# Side-chain swaps in a minibinder for a Micromonospora protein

Our target was an OmpR/PhoB-type domain-containing protein from Micromonospora.

Target sequence: MALGRLVVDQQRQQVSWAGQVLPLTRLERDVLAALASPPLRVWTYQQLYERVWGADYLEDAAAVRSTVKRLRAKLRDANATVAVESARGVGYSLVDANSHGRH

Starting binder: MTEEERKEERKRELREEIEINGEIYKELDKKLDEIEKLMKEAKKRGDKELYKRLNAADSVVFDAENRAYLRETFAKRELRELE

Predicted structure:
């Protein structure tokens, strides 16, 4: 599974950018893998929480937000040109810089 | 203005955008860390009202950080394509 130079390898439990394995925690990897399957789809807070945490969503987005914050920091450190975009009040999507010039 | 002059002007604009948004991102990320620490403390002691207020603030700062992050990321990509 790939978007740009991002590769998600579910069998190896790895995510890489441009051949570099990203130092993601399990939660960060699972969030990124969900957003990449498929990319550009908006995942709601509930969908992400239930997919990744495997439990009922408690109407508190803080856990997902904190995980996304840490994931973005690692994408930024790797100079990735894919980004986790916030859909205000709804959730998140994974986008390529060329497909979104908003904001 | 020549095509080369336009390209160099765009590169300068992109470098400025990267620098400014990178600085904004770093400061907001520090504030988010602080807010999230306070949220954990409030939750641990059962202070639900403080947790709710901190969560709302965290969400606002997070949205601002997101905008800085995206602007920086997109500018880096465009600059890379021009170089």
């Amino acid at each position: 599974m790939a978007l740009g130079r991002l590769v998600v390898d579910q069998q190896r439990q790895q995510v890489s950018w441009a051949g570099q394995v990203l130092p993601l925690t399990r939660l960060e990897r699972d969030v990124l893998a969900a957003l990449a399957s498929p990319p550009l789809r908006v995942w709601t807070y509930q969908q992400l929480y239930e997919r990744v945490w495997g439990a009922d969503y408690l109407e508190d987005a803080a856990a997902v937000r904190s995980t996304v914050k840490r994931l973005r920091a690692k994408l930024r450190d790797a100079n990735a040109t894919v980004a986790v975009e916030s859909a205000r009040g709804v959730g998140y999507s994974l986008v390529d810089a060329n497909s979104h010039g908003r904001h | 203005m020549t095509e080369e002059e336009r390209k160099e002007e765009r590169k300068r604009e992109l470098r400025e955008e990267i620098e400014i948004n990178g600085e904004i991102y770093k400061e907001l990320d520090k504030k988010l860390d602080e807010i999230e620490k306070l949220m954990k403390e409030a939750k641990k002691r059962g202070d639900k009202e403080l947790y709710k207020r901190l969560n709302a603030a965290d969400s606002v700062v997070f949205d601002a950080e997101n905008r800085a992050y995206l602007r920086e990321t997109f500018a880096k990509r465009e600059l890379r394509e021009l170089e």

All structures and binding effects here were computed, not measured.

## Trial 1: F62Y/F74W

We began with two binder aromatics. Phe62 lay against the target's Arg65, Val68, Lys69, Arg72 and Tyr92, and Phe74 against its Val95, Ala97 and His100. With F62Y/F74W, predicted affinity fell sharply, and no reliable complex emerged. Either larger side chain may have fitted poorly, but we could not tell which.

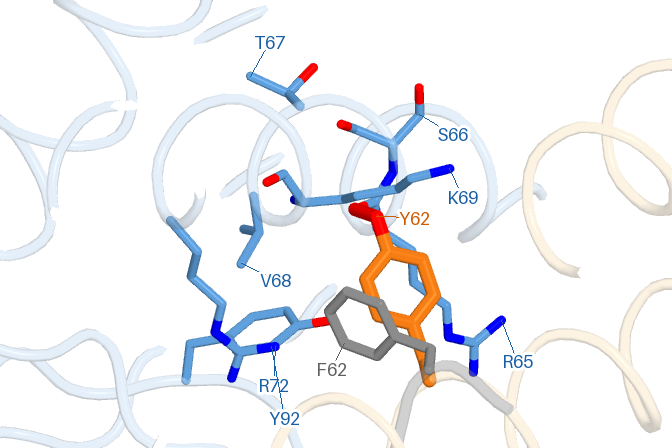
F62Y near target Arg65, Lys69 and Tyr92, with the old side chain gray, the new one orange and target residues blue. Here and below, any dashes link polar atoms that lie close in one sampled model; the discussion ignores those that don't recur across predictions.

## Trial 2: F74Y

Next came F74Y alone, at the binder position touching target Val95, Ala97 and His100. It was predicted to outperform the starting design and became the template, our best design so far. Tyr74 rested against target Ala97 and Arg102, while binder Asp29 and Tyr51 gained contacts with target Lys69 and Asp60. A ring with a polar tip may suit this partly polar patch.

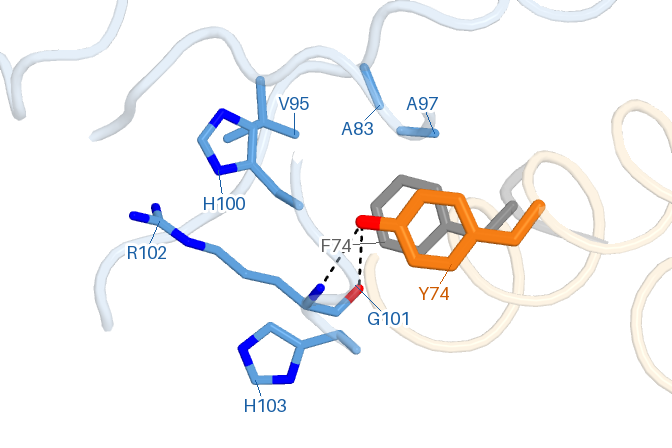
F74Y near target Val95, Ala97 and Arg102.

## Trial 3: E36G

In the binder's first helix, Glu36 formed a salt bridge with target Lys69. When we evaluated E36G, it hurt predicted binding badly, leaving no dependable placement. Losing the negative charge was a plausible cause, and glycine also tends to loosen helices.

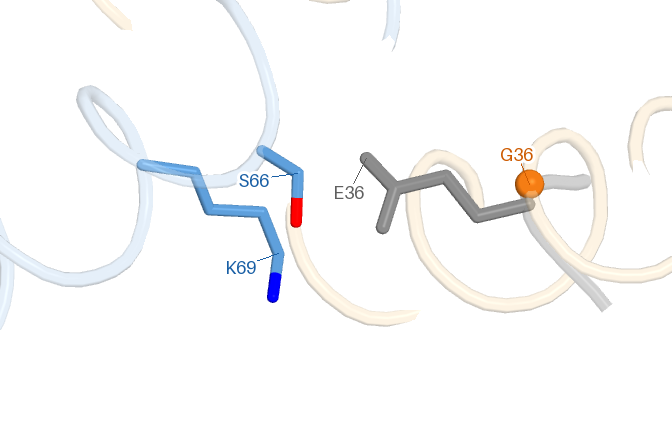
E36G near target Ser66 and Lys69.

## Trial 4: D33L

One turn earlier, binder Asp33 also paired with target Lys69. Placed in the template, D33L shifted modelled binding strongly for the worse, with no trustworthy complex. Leucine cannot form a salt bridge, so a closely fitted charge pair had probably been lost.

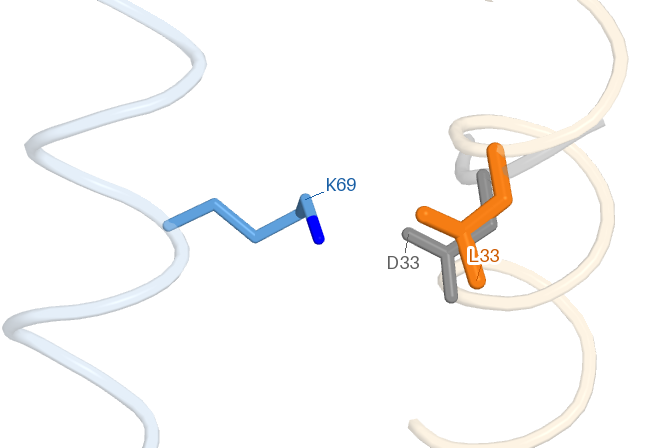
D33L beside target Lys69.

## Trial 5: K76T

In the second helix, binder Lys76 sat near another positive charge, target Arg76. For K76T, computed affinity dropped steeply, and the binder found no convincing position. Removing a repulsion might have been expected to help, so the contacts did not explain this result. Threonine's weaker helix preference was one possibility.

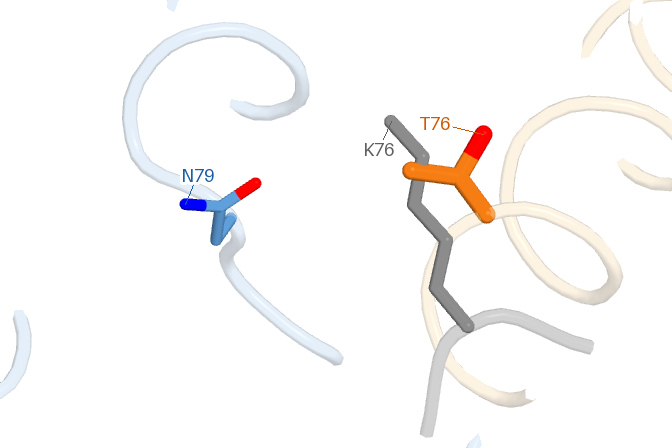
K76T near target Asn79.

## Trial 6: Y69F/R71T

Binder Tyr69 touched target Arg72, Arg76 and Ala83 and hydrogen-bonded to the backbone of target Val82. Binder Arg71 had no lasting partner. Against Y69F/R71T, the template was predicted to be by far the better binder, and the variant's placement was uncertain. The missing hydroxyl may have mattered, though so might a threonine within the helix.

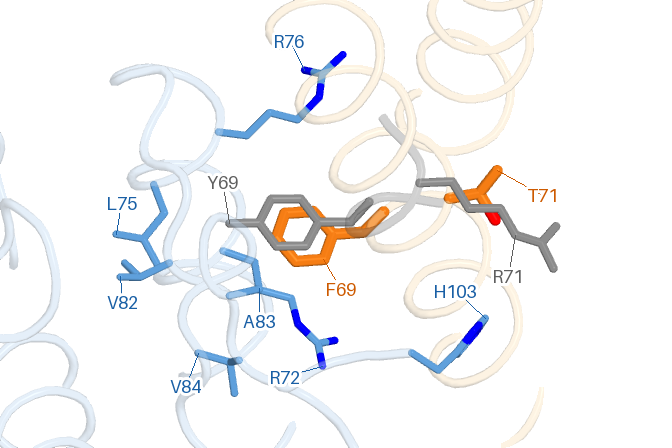
Y69F/R71T near target Arg72, Arg76 and Val82.

## Trial 7: D33R/R67N

We returned to binder Asp33, the partner of target Lys69, together with binder Arg67, which made no consistent contact. D33R/R67N did heavy damage to predicted binding and gave no credible complex. Arginine would face the lysine with a like charge, a likely problem, although the swaps were not separated.

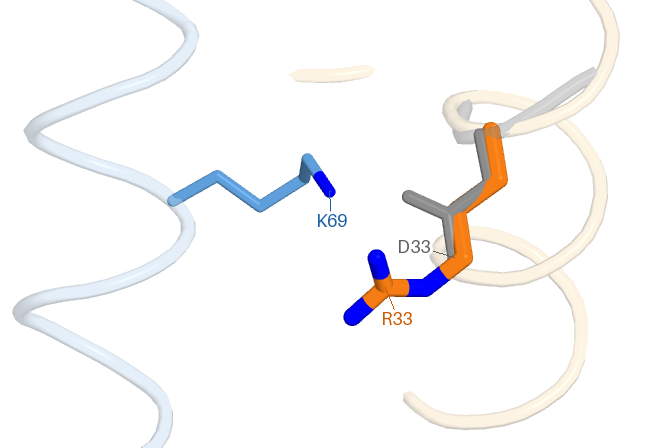
D33R beside target Lys69, with the variant overlaid on the earlier design's pose.

## Trial 8: L32F/E81L

Binder Leu32 leaned on target Lys69, while binder Glu81 only grazed target Asn98. In the template, L32F/E81L moved computed binding far in the unfavorable direction, and the docking became unreliable. A ring might have crowded the lysine, but the loss of Glu81 could also have contributed.

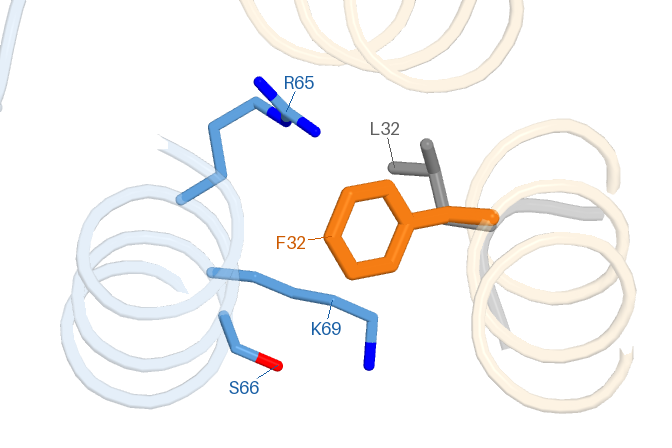
L32F near target Arg65, Ser66 and Lys69.

## Trial 9: D63N/T73G

Binder Asp63 brushed target Ser86 and Arg88, and binder Thr73 rested on target Thr81. With D63N/T73G, predicted affinity worsened greatly, and no clear binding arrangement remained. Neutralizing an acid near an arginine or putting glycine into the helix could each have been responsible.

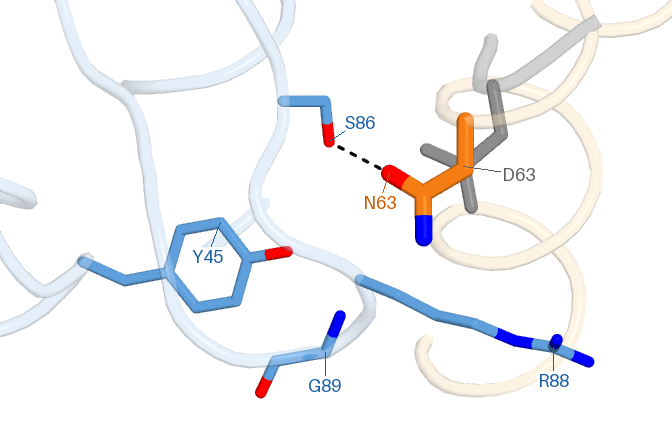
D63N near target Ser86 and Arg88.

## Trial 10: D33E

D33E lengthened binder Asp33, which bridged to target Lys69, by one carbon. The template was expected to bind much better, and the variant could not be placed with confidence. Since glutamate kept the charge, the position apparently needed aspartate's short reach as well.

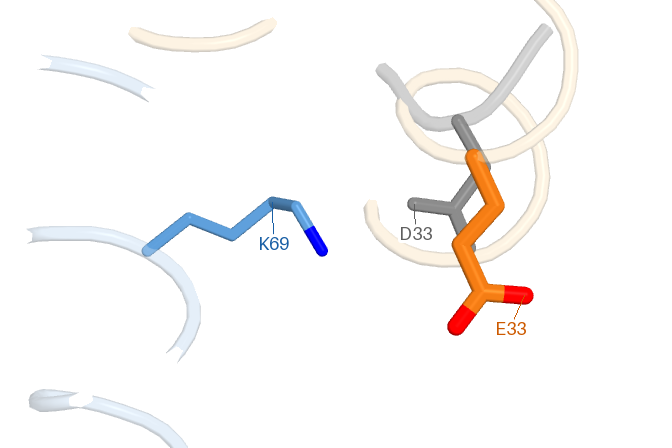
D33E beside target Lys69.

## Trial 11: E36A

We revisited binder Glu36 and its salt bridge to target Lys69, this time with E36A. The swap severely hurt modelled binding, leaving no reliable complex. Alanine favors helices, so the lost acid explained both Glu36 results better than glycine's flexibility did.

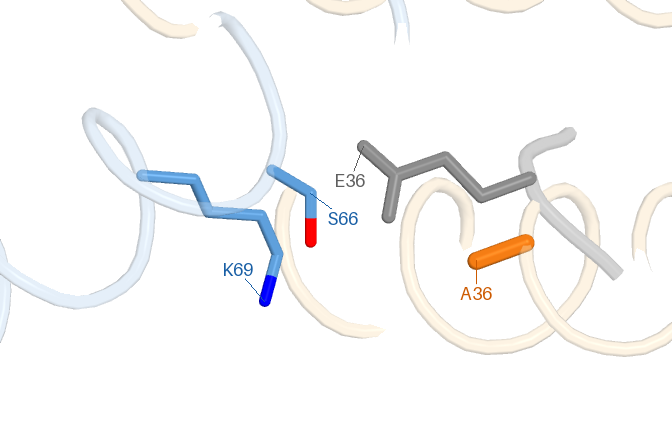
E36A near target Ser66 and Lys69.

## Trial 12: Y69Q

Binder Tyr69 lay along target Arg72, Arg76 and Ala83, bonding to the target's Val82 backbone. Y69Q shifted predicted binding unfavorably. Gln69 still met both arginines but lost Ala83 and the hydrogen bond. Elsewhere, binder Asn55 and Ser59 gained contacts with target Arg65, while binder Asp29 left target Lys69. Tyrosine's hydroxyl, held out on a ring, probably supplied something neither glutamine nor phenylalanine could.

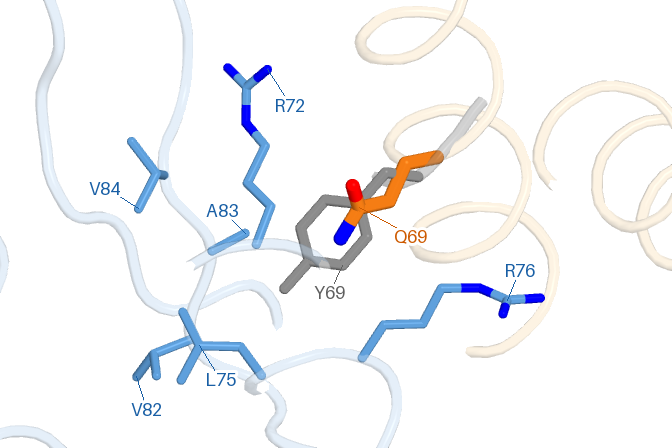
Y69Q near target Arg72, Arg76, Val82 and Ala83.

## Trial 13: S59A

Binder Ser59 made only glancing contact with target Arg65. With S59A, predicted affinity improved, and this became the template. Ala59 touched the arginine just as lightly, and binder Phe62 lost its contact with target Arg72, so the contacts offered no explanation. Alanine may simply have steadied the helix.

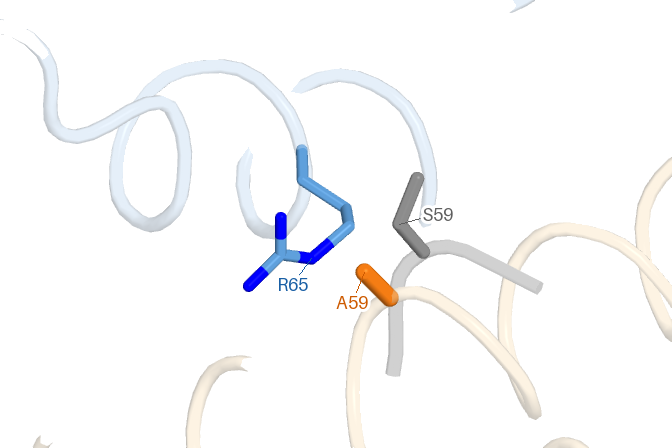
S59A beside target Arg65.

## Trial 14: N55A

One turn away, binder Asn55 hydrogen-bonded to target Asp60 and Arg65. Compared with N55A, the template was predicted to bind far better. Ala55 kept only a backbone hydrogen bond to Arg65, and binder Asp58 no longer nestled against that arginine. The amide, able both to donate and to accept hydrogen bonds, seemed well matched to these oppositely charged partners.

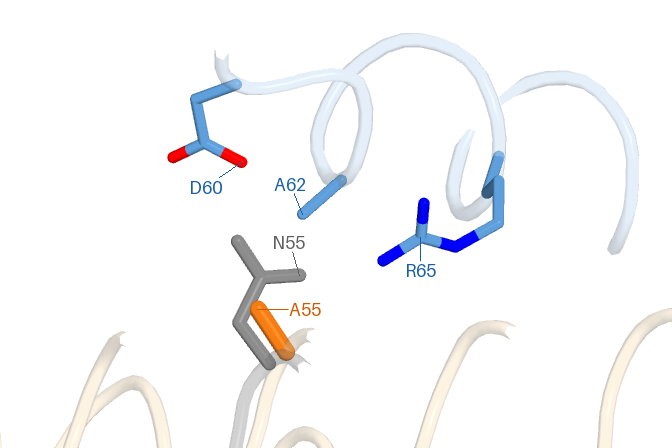
N55A near target Asp60, Ala62 and Arg65.

## Trial 15: E65Y/N66D

Binder Glu65 hardly reached target Lys69, while binder Asn66 touched and hydrogen-bonded to target Arg72. E65Y/N66D helped computed binding, and we carried both swaps forward.

Tyr65 lay against target Lys69 and Arg72, and Asp66 formed a salt bridge with Arg72 and a hydrogen bond to target Ser86. Binder Asp29 now paired with target Lys69, and binder Arg80 bonded to target Asn98, although binder Asp58 and Phe62 lost some packing. A ring along the basic side chains and an acid at the arginine's tip both made chemical sense, but neither could take sole credit.

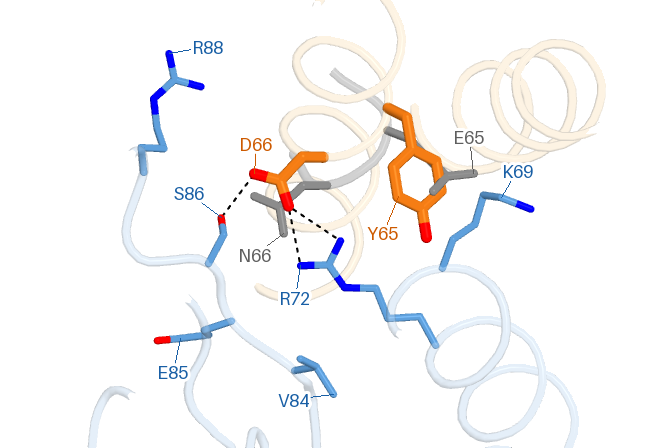
E65Y/N66D near target Lys69, Arg72 and Ser86.

## Trial 16: Y25Q/R77A

Binder Tyr25 rested on target Arg76, and binder Arg77 on target Ala97. Placed in the template, Y25Q/R77A shifted predicted binding favorably, and both swaps stayed.

Gln25 only skimmed Arg76, while Ala77 kept the Ala97 contact. Binder Tyr74 moved from packing against target Glu85 to Ala97, binder Lys26 no longer sat near target Arg76, and binder Glu36 lost its bridge to target Lys69. Less positive charge facing a basic surface may have helped, though the swaps were not tested apart.

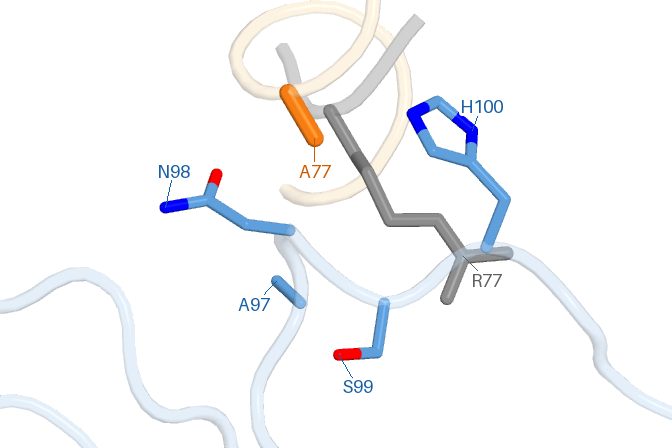
R77A near target Ala97 and Asn98.

## What this target wanted

The best design carried Y25Q/S59A/E65Y/N66D/F74Y/R77A. It had a confidently modelled interface and was predicted to bind far better than the starting design.

Final sequence: MTEEERKEERKRELREEIEINGEIQKELDKKLDEIEKLMKEAKKRGDKELYKRLNAADAVVFDAYDRAYLRETYAKAELRELE

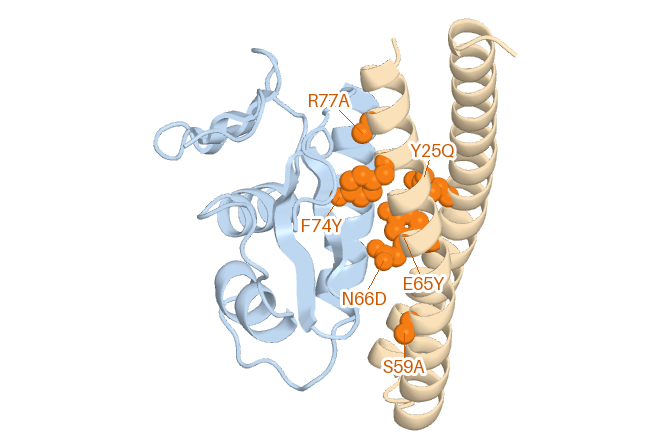
The final complex, with the target pale blue, the binder pale orange and side chains that differ from the start as orange spheres.

The predictions favored acids facing the target's basic side chains. In the final model, binder Asp29 and Asp33 paired with target Lys69, and binder Asp33 and Glu36 with target Arg70. Binder Asp58 met target Arg65, Asp66 met target Arg72, Asp63 and Asp66 met target Arg88, and Glu72 met target Arg76. Single swaps supported aspartate specifically at binder position 33 and keeping the acid at 36.

They also favored rings along those long side chains, with binder Phe62 on target Arg65, Tyr65 on target Lys69 and Arg72, and Tyr69 on target Arg72. Hydrogen bonds completed the fit: binder Asn55 to target Asp60 and Arg65, binder Tyr69 to the target backbone, now at Val84, and binder Tyr74 to target Glu85. Alanine sufficed at binder positions 59 and 77.

The changes to avoid, by these predictions, were removing or lengthening Asp33, removing Glu36 or the Asn55 amide, replacing Tyr69, and putting threonine at binder position 76. Larger side chains at binder positions 32 and 62, and tryptophan at 74, remained suspect, having been tried only in paired swaps.